User: The target is the putative transcriptional regulator ycf27 from Micromonosporaceae: MAVIVVAEDEPDLLTVTERLLRRAGHTVTAVTDGAAAWEAVQRDRPDIVVSDINMPQLSGLELCRRIRDNPDTRLLPVILYSGALVPGDPGPGEVRATAVLNKPFLARELIDCVDKVLDAGHIDGQVPTAF

The starting minibinder is: MPLNDAKKIKEAAEKILAGDPGAFLILYDLLVKVSPDVGSVGALFFAQVIDMVARTYRRGDKKEAKEILEKYEALIRKLGYNSPVDIFKKLLN

Predicted starting complex, target first:
């Protein structure tokens, strides 16, 4: 059981992801952009953030950077959904993500990734775990 | 697959390609029903592929949208979604 912030700009996929994580026993705050996700992190102090990289307003990469740059949240575990990175963007390791989940993924892979990251936590300087 | 479910899947698919809100959830719920053994496990995978296809299609890149679907087609069919894949392939032509 954990408190999760989930960020995904497609609202129906966000709803599906939210349903899956709640069915696994988690409390979920679901948001549709990175700025809303950053606000939710500060407000809710979640145990883990799960975010798509490609979002309007604030990307998942920039969200992760903000989390790491804030002393109060710098050890918060962050899973990024990785599809195709925009050339010139930093990789998940550069923004110090905790793990990367490659799209498309099975629901079991999402649940297992969340559970493993919650168990391991975030270790500063780690290479992101690839799922 | 029952004719009524195939019609509902086609209607949802048309709305998804057009960008209509809520159609994705309708499709997702139908996919869970159509392949209950793989249920939500497979439906999320297919939904993500369809999101990529639909975004590409709406940008006007119909050929690329078809190529994305083709890339994952074999796995989606193994998950039990033969008729849904056939429906999307037909709509993308």
């Amino acid at each position: 059981m954990a408190v999760i912030v989930v960020a995904e700009d497609e609202p129906d996929l966000l709803t599906v992801t939210e349903r899956l994580l709640r069915r696994a026993g988690h409390t979920v705050t679901a948001v549709t952009d990175g700025a809303a996700a950053w606000e939710a992190v500060q407000r809710d102090r979640p145990d883990i953030v799960v975010s798509d990289i490609n979002m309007p307003q604030l990307s998942g990469l920039e969200l992760c950077r903000r989390i790491r740059d804030n002393p109060d949240t710098r050890l918060l575990p962050v899973i990024l959904y990785s599809g195709a990175l925009v050339p010139g963007d930093p990789g998940p390791g550069e923004v110090r993500a905790t793990a990367v989940l490659n799209k498309p993924f099975l629901a079991r892979e999402l649940i297992d990734c969340v559970d493993k990251v919650l168990d391991a936590g975030h270790i500063d300087g780690q290479v992101p775990t690839a799922f | 697959m029952p004719l009524n479910d195939a019609k509902k899947i086609k209607e949802a698919a048309e709305k998804i390609l057009a960008g209509d809100p809520g159609a994705f959830l309708i499709l997702y719920d139908l996919l869970v029903k159509v392949s209950p053994d793989v249920g939500s496990v497979g439906a999320l995978f297919f939904a993500q592929v369809i999101d990529m296809v639909a975004r590409t299609y709406r940008r006007g890149d119909k050929k690329e949208a078809k190529e994305i679907l083709e890339k994952y087609e074999a796995l989606i069919r193994k998950l039990g979604y033969n008729s849904p894949v056939d429906i999307f392939k037909k709509l993308l032509n």

Model: Every structure and every change in binding here comes from prediction rather than measurement.

User: Does the binder's Phe45→Val variant retain less affinity for the target than the starting design?

Model: No, it is predicted to retain about the same. Phe45, in the binder's third helix, lies against the target's Pro104, Phe105 and Leu106. The smaller valine loses Phe105 but keeps the other two, which seems to be enough. The starting sequence remains the working design.

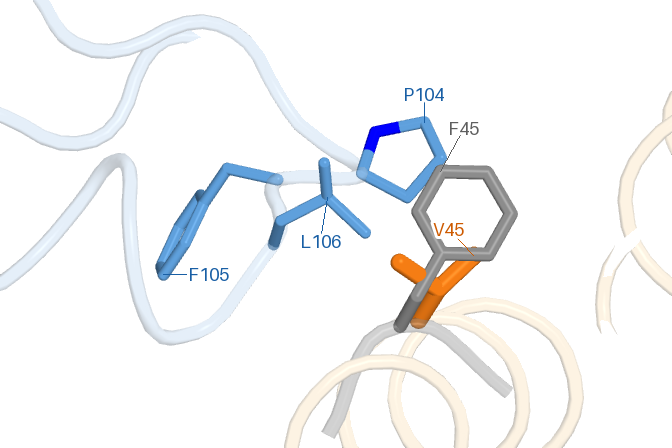
Phe45→Val beside target Pro104, Phe105 and Leu106, with the old side chain gray, the new one orange and the target's residues blue. Dashes in these pictures mark polar contacts in a single prediction; the text counts only contacts that most of the models share.

User: What's the effect of Ser40→Asp on binding?

Model: Positive, by prediction. Ser40, also in the third helix, only grazes the target's Leu20 and Ala107. Aspartate rests against Leu20 and forms a salt bridge with the target's Arg23. The new charge pair probably explains the gain, even though the binder's Leu44 loses its own contact with Leu20. Asp40 joins the working design.

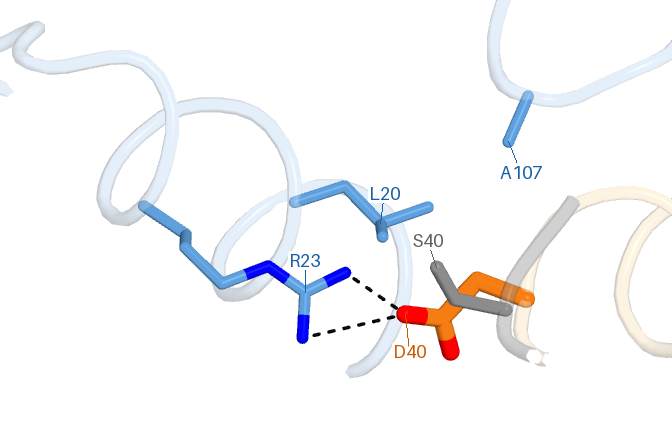
Ser40→Asp with target Leu20, Arg23 and Ala107.

User: Is complex formation favoured or disfavoured by Leu44→Ala?

Model: Strongly disfavoured in the model. Leu44 reaches from the third helix to the target's Phe105 and Ala107, whereas alanine only brushes the target's Val16 and Leu20. The binder's Asp40 also comes off Leu20. A new salt bridge from binder Arg55 to target Glu8 apparently cannot make up for the lost hydrophobic packing, so Leu44 stays.

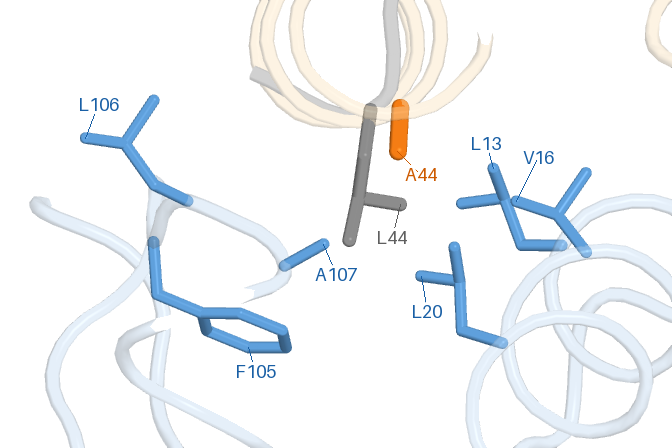
Leu44→Ala among target residues including Val16, Leu20, Phe105 and Ala107.

User: Does the Tyr28→Trp variant retain less affinity than the working design?

Model: Yes, it is predicted to retain less. Tyr28, in the second helix, touches the target's Val16. Tryptophan adds the target's Leu13, and binder Val41 gains packing against target Ala107. However, the binder's Asp29 loses its salt bridge to target Arg19, while Asp40 and Val41 come away from target Leu20 and Leu106, respectively. The bulkier ring may shift the surrounding interface. Tyr28 is kept.

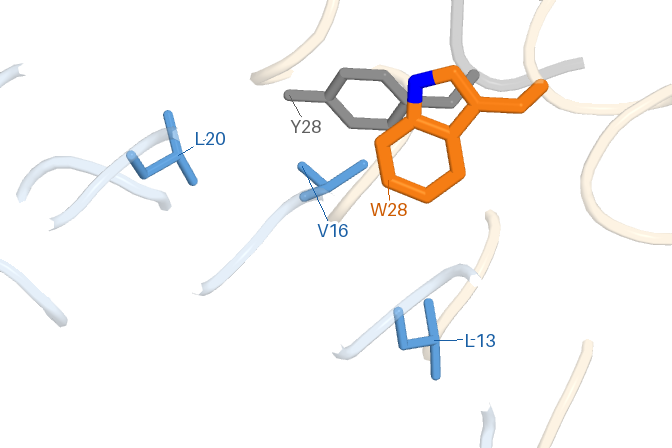
Tyr28→Trp with target Leu13, Val16 and Leu20.

User: How does Asp40→Glu affect binding?

Model: Negatively, as computed. Both acids touch the target's Leu20 and pair with its Arg23, and the binder's Leu44 even regains Leu20. The contacts do not explain the loss. The working design keeps aspartate.

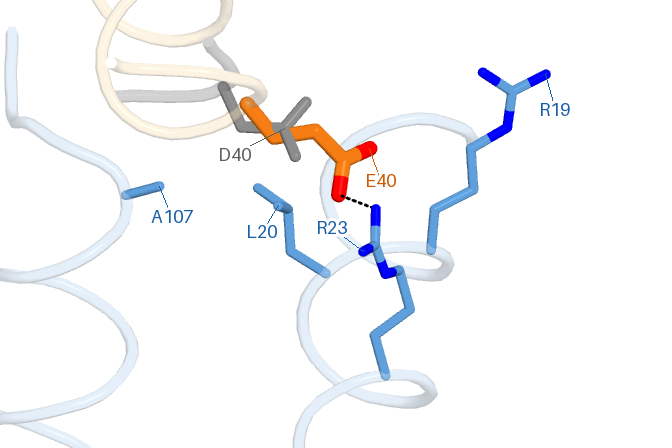
Asp40→Glu near target Arg19, Leu20, Arg23 and Ala107.

User: Does Gln48→Asp favour or disfavour the complex?

Model: It is predicted to disfavour it heavily. Gln48, in the third helix, lies against the target's Pro104 and Phe105 and hydrogen-bonds to the Phe105 backbone. The variant cannot be placed reliably on the target, so its contacts are unknown. Aspartate is shorter, charged and lacks glutamine's hydrogen-bond donor, any of which could spoil the fit to this loop. Gln48 stays.

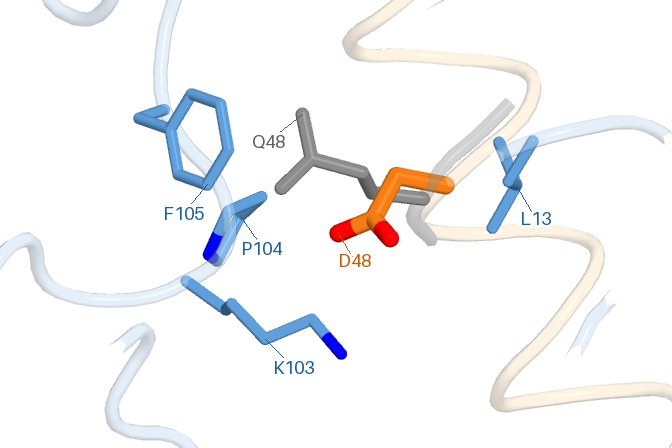
Gln48→Asp, with the variant laid onto the working design's pose, beside target Leu13, Lys103, Pro104 and Phe105.

User: Does the Tyr72→Met variant hold less affinity than the working design?

Model: Yes, far less, according to the prediction. Tyr72 extends from the fourth helix to the target's Pro104. With methionine, no dependable binding arrangement emerges. Aromatic rings often sit well against proline, and a flexible chain may be a poor substitute for that flat surface. Tyr72 is retained.

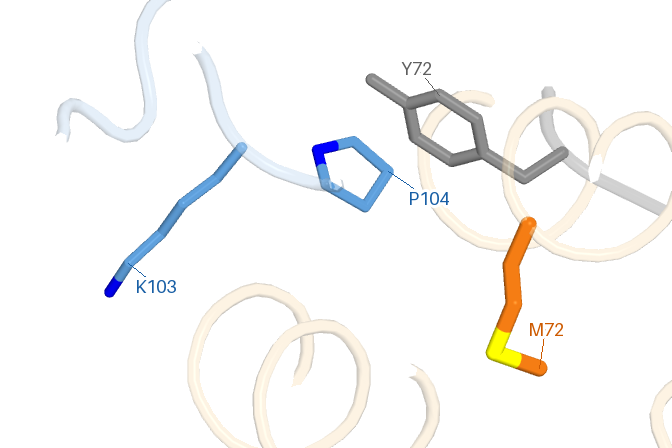
Tyr72→Met next to target Lys103 and Pro104.

User: What's the effect of Leu44→Met on binding?

Model: Neutral, as modelled. Leucine contacts the target's Phe105 and Ala107, while methionine keeps Phe105 and trades Ala107 for Val16 and Leu20. A hydrophobic side chain of similar size seems able to fill this space in a different way. With no clear gain, the working design keeps leucine.

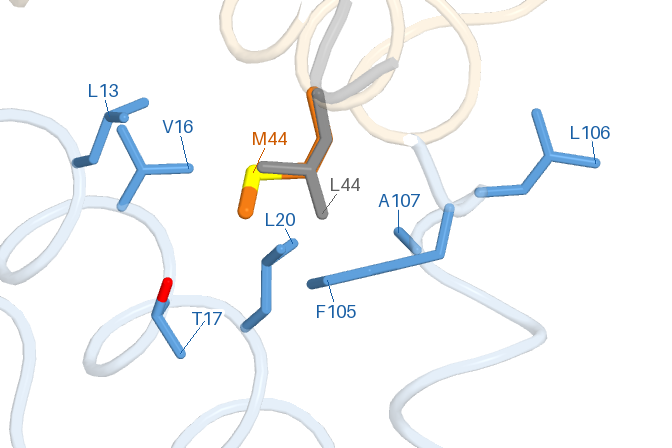
Leu44→Met among target residues including Val16, Leu20, Phe105 and Ala107.

User: Is complex formation favoured or disfavoured by Asp51→Arg?

Model: Disfavoured, by prediction. Asp51, in the third helix, touches the target's Leu13 and sits near the like charge of its Glu8. Arginine forms salt bridges with the target's Asp9 and Glu10 and leans on Glu10, but it also approaches the target's positive Lys103. Meanwhile binder Arg55 loses its bridge to Asp9, and binder Phe24 loses its backbone hydrogen bond to target Asp12. The new pairs seem to cost more than they bring, so Asp51 stays.

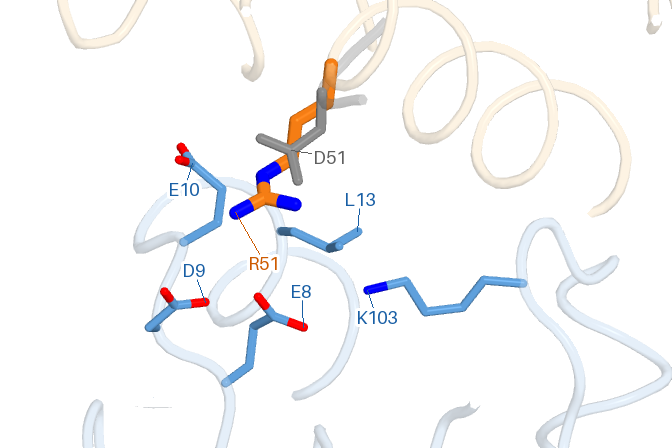
Asp51→Arg with target Glu8, Asp9, Glu10, Leu13 and Lys103.

User: Does the Leu44→Ser variant retain less affinity than the working design?

Model: Yes, its computed affinity is lower. Serine gives up leucine's packing against the target's Phe105 and Ala107, and only skims Val16, Leu20 and Ala107. Binder Arg55 again picks up target Glu8 without rescuing the variant. Together with the alanine and methionine steps, this suggests that position 44 needs hydrophobic bulk. The mutation is dropped.

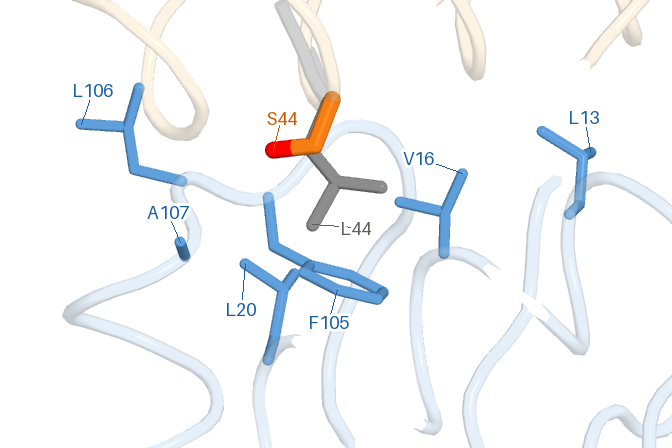
Leu44→Ser with nearby target residues including Val16, Leu20, Phe105 and Ala107.

User: What's the effect of Val41→Asp?

Model: Positive, and the predicted gain is large. In the working design, Val41 of the third helix touches the target's Leu106. Aspartate keeps that contact, hydrogen-bonds to the backbone of the target's Ala107 and Arg108, and both lies against Arg108 and forms a salt bridge with it. Binder Arg55 also gains a bridge to target Glu8.

Ala107 and Arg108 begin a target helix, where backbone NH groups typically lack partners. A short acidic side chain can cap such a site while pairing with the arginine, which probably accounts for much of the gain. Asp41 is carried forward alongside Asp40.

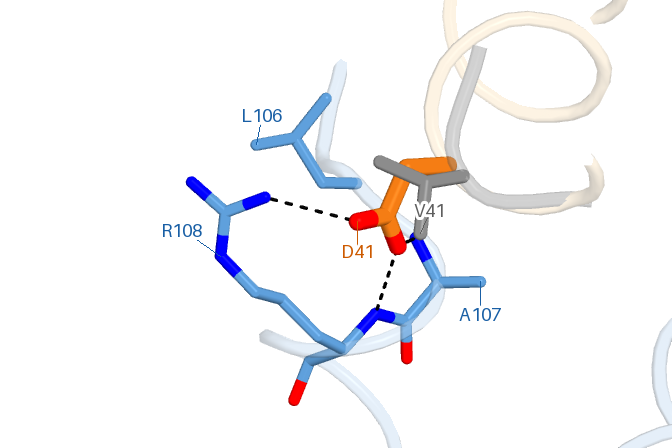
Val41→Asp beside target Leu106, Ala107 and Arg108.

User: Is the complex favoured or disfavoured by Phe24→Leu?

Model: Favoured, in the model. At this second-helix position, both residues contact the target's Glu10, Asp12 and Leu13 and make a backbone hydrogen bond to Asp12. Elsewhere, binder Asp51 now touches Glu10, though that brings like charges together. Leucine may simply fit more comfortably, but the contacts give no clear reason. Leu24 enters the working design.

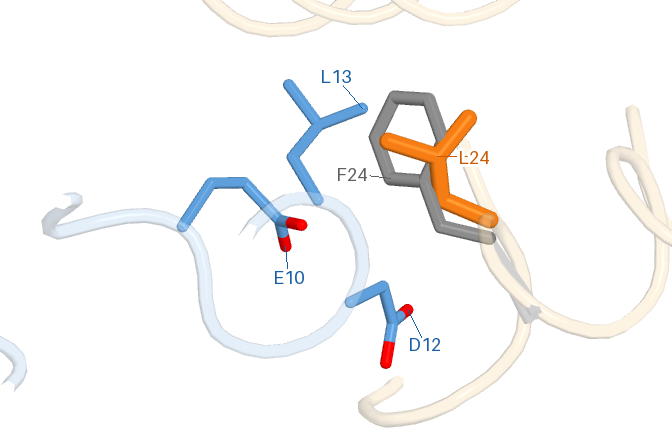
Phe24→Leu with target Glu10, Asp12 and Leu13.

User: Does the Leu75→Gln variant retain less affinity than that design?

Model: No, it is expected to retain about the same. Neither residue at this fourth-helix position makes lasting contact with the target. Binder Asp51 loses both its packing against target Glu10 and its closeness to target Glu8, with no evident net effect. Leu75 stays.

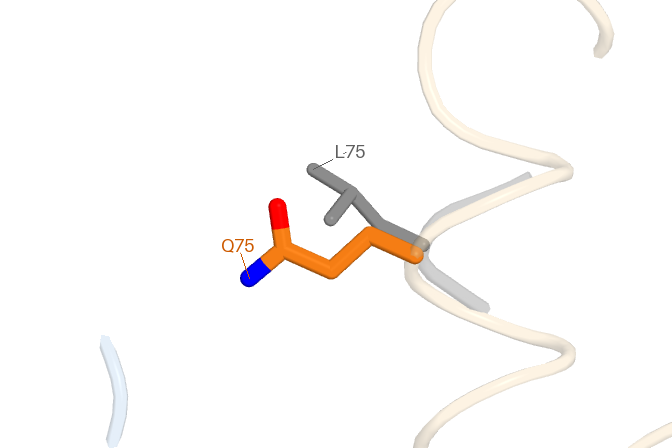
Leu75→Gln, with no target residue near enough to draw.

User: How does Lys8→Glu affect binding?

Model: The predicted effect is neutral. The binder's position 8 lies in its first helix and has no stable contact with the target before or after, which is probably why reversing its charge matters so little. Lys8 is kept.

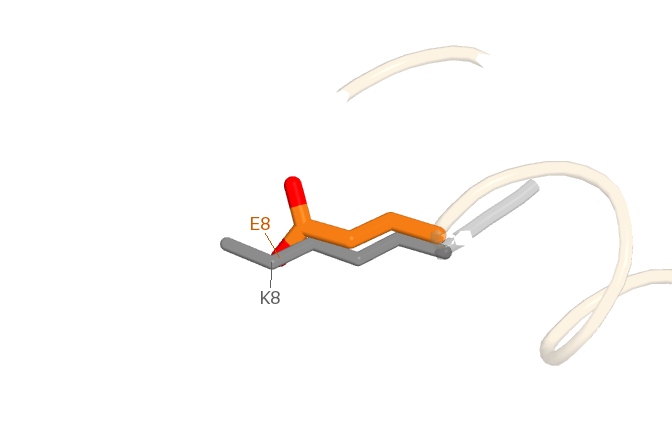
Lys8→Glu on the binder, with no target residue within drawing range.

User: Is complex formation favoured or disfavoured by Phe45→Tyr?

Model: Neither; modelled formation is essentially unaffected. Tyrosine covers the target's Pro104, Phe105 and Leu106 just as phenylalanine does, and its hydroxyl brings no apparent benefit. As with valine, the position looks tolerant. Phe45 remains.

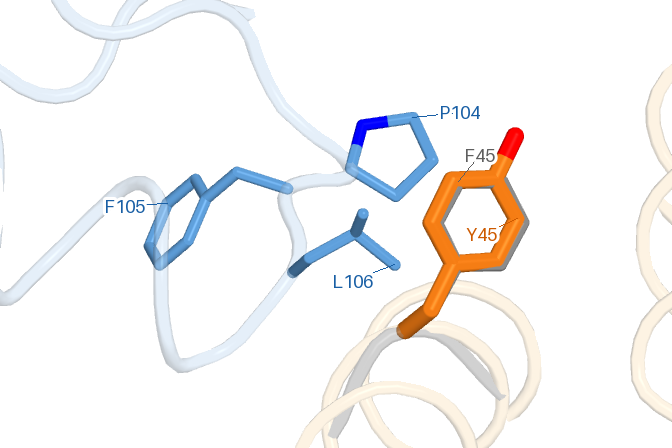
Phe45→Tyr beside target Pro104, Phe105 and Leu106.

User: Does the Gly22→Ser variant hold less affinity than the working design?

Model: No, its predicted affinity is about the same. Gly22, in the loop before the second helix, hydrogen-bonds to the target's Asp12 through its backbone. Serine makes the same bond, which needs no side chain. The working design keeps glycine.

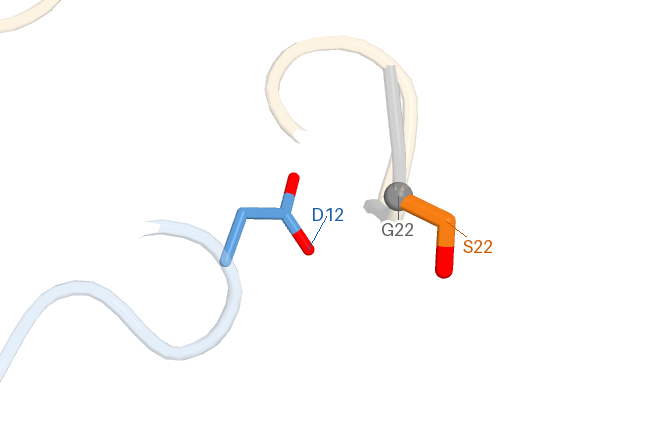
Gly22→Ser next to target Asp12.

User: And the effect of Gly22→Gln?

Model: Neutral, as computed. The backbone bond to the target's Asp12 persists, and the longer side chain adds no contact. There seems to be room here for a polar side chain, but no reward for either one tried. Gly22 stays.

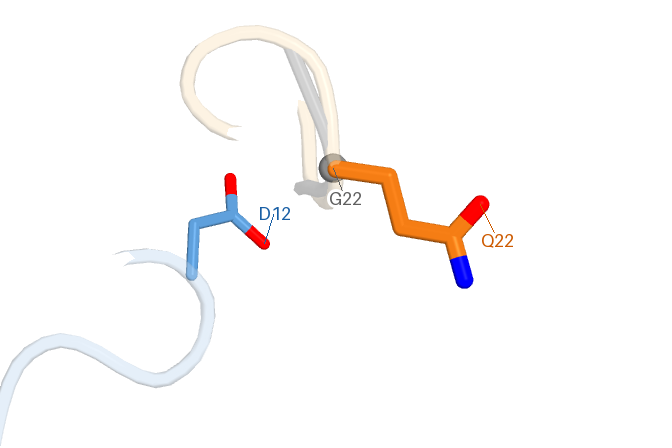
Gly22→Gln next to target Asp12.

User: Which design comes out best overall?

Model: The one carrying Phe24→Leu/Ser40→Asp/Val41→Asp. It is predicted to bind far better than the start, with a confidently modelled interface.

Its sequence is: MPLNDAKKIKEAAEKILAGDPGALLILYDLLVKVSPDVGDDGALFFAQVIDMVARTYRRGDKKEAKEILEKYEALIRKLGYNSPVDIFKKLLN

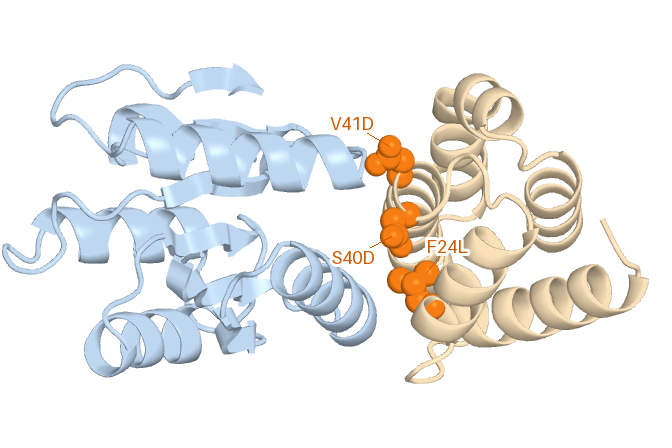
The whole final complex, with the target pale blue, the binder pale orange and the Phe24→Leu/Ser40→Asp/Val41→Asp side chains as orange spheres.

User: What does this target want from a binder?

Model: The predictions favour a hydrophobic centre bordered by well-placed charges. In the centre, binder position 44 does best with a sizeable nonpolar side chain, leucine or methionine, against the target's Phe105. Gln48 and Tyr72 appear essential to holding the target's loop around Pro104, although each was tested against only one substitute. Position 45 accepts phenylalanine, tyrosine or valine.

At the border, the models favour aspartate at binder position 41, facing the target's Arg108 and the start of its helix, and at position 40, facing the target's Arg23. Leucine is preferred over phenylalanine at position 24, where the backbone of binder residues 22 to 25 grips the target's Asp12.

The predictions argue against small residues at 44, aspartate at 48, methionine at 72 and glutamate at 40. They also disfavour tryptophan at 28 and arginine at 51, which add local contacts but lose existing ones, including the salt bridges from binder Asp29 to target Arg19 and from binder Arg55 to target Asp9, respectively. The mutations tried at binder positions 8, 22 and 75 leave predicted binding about where it is.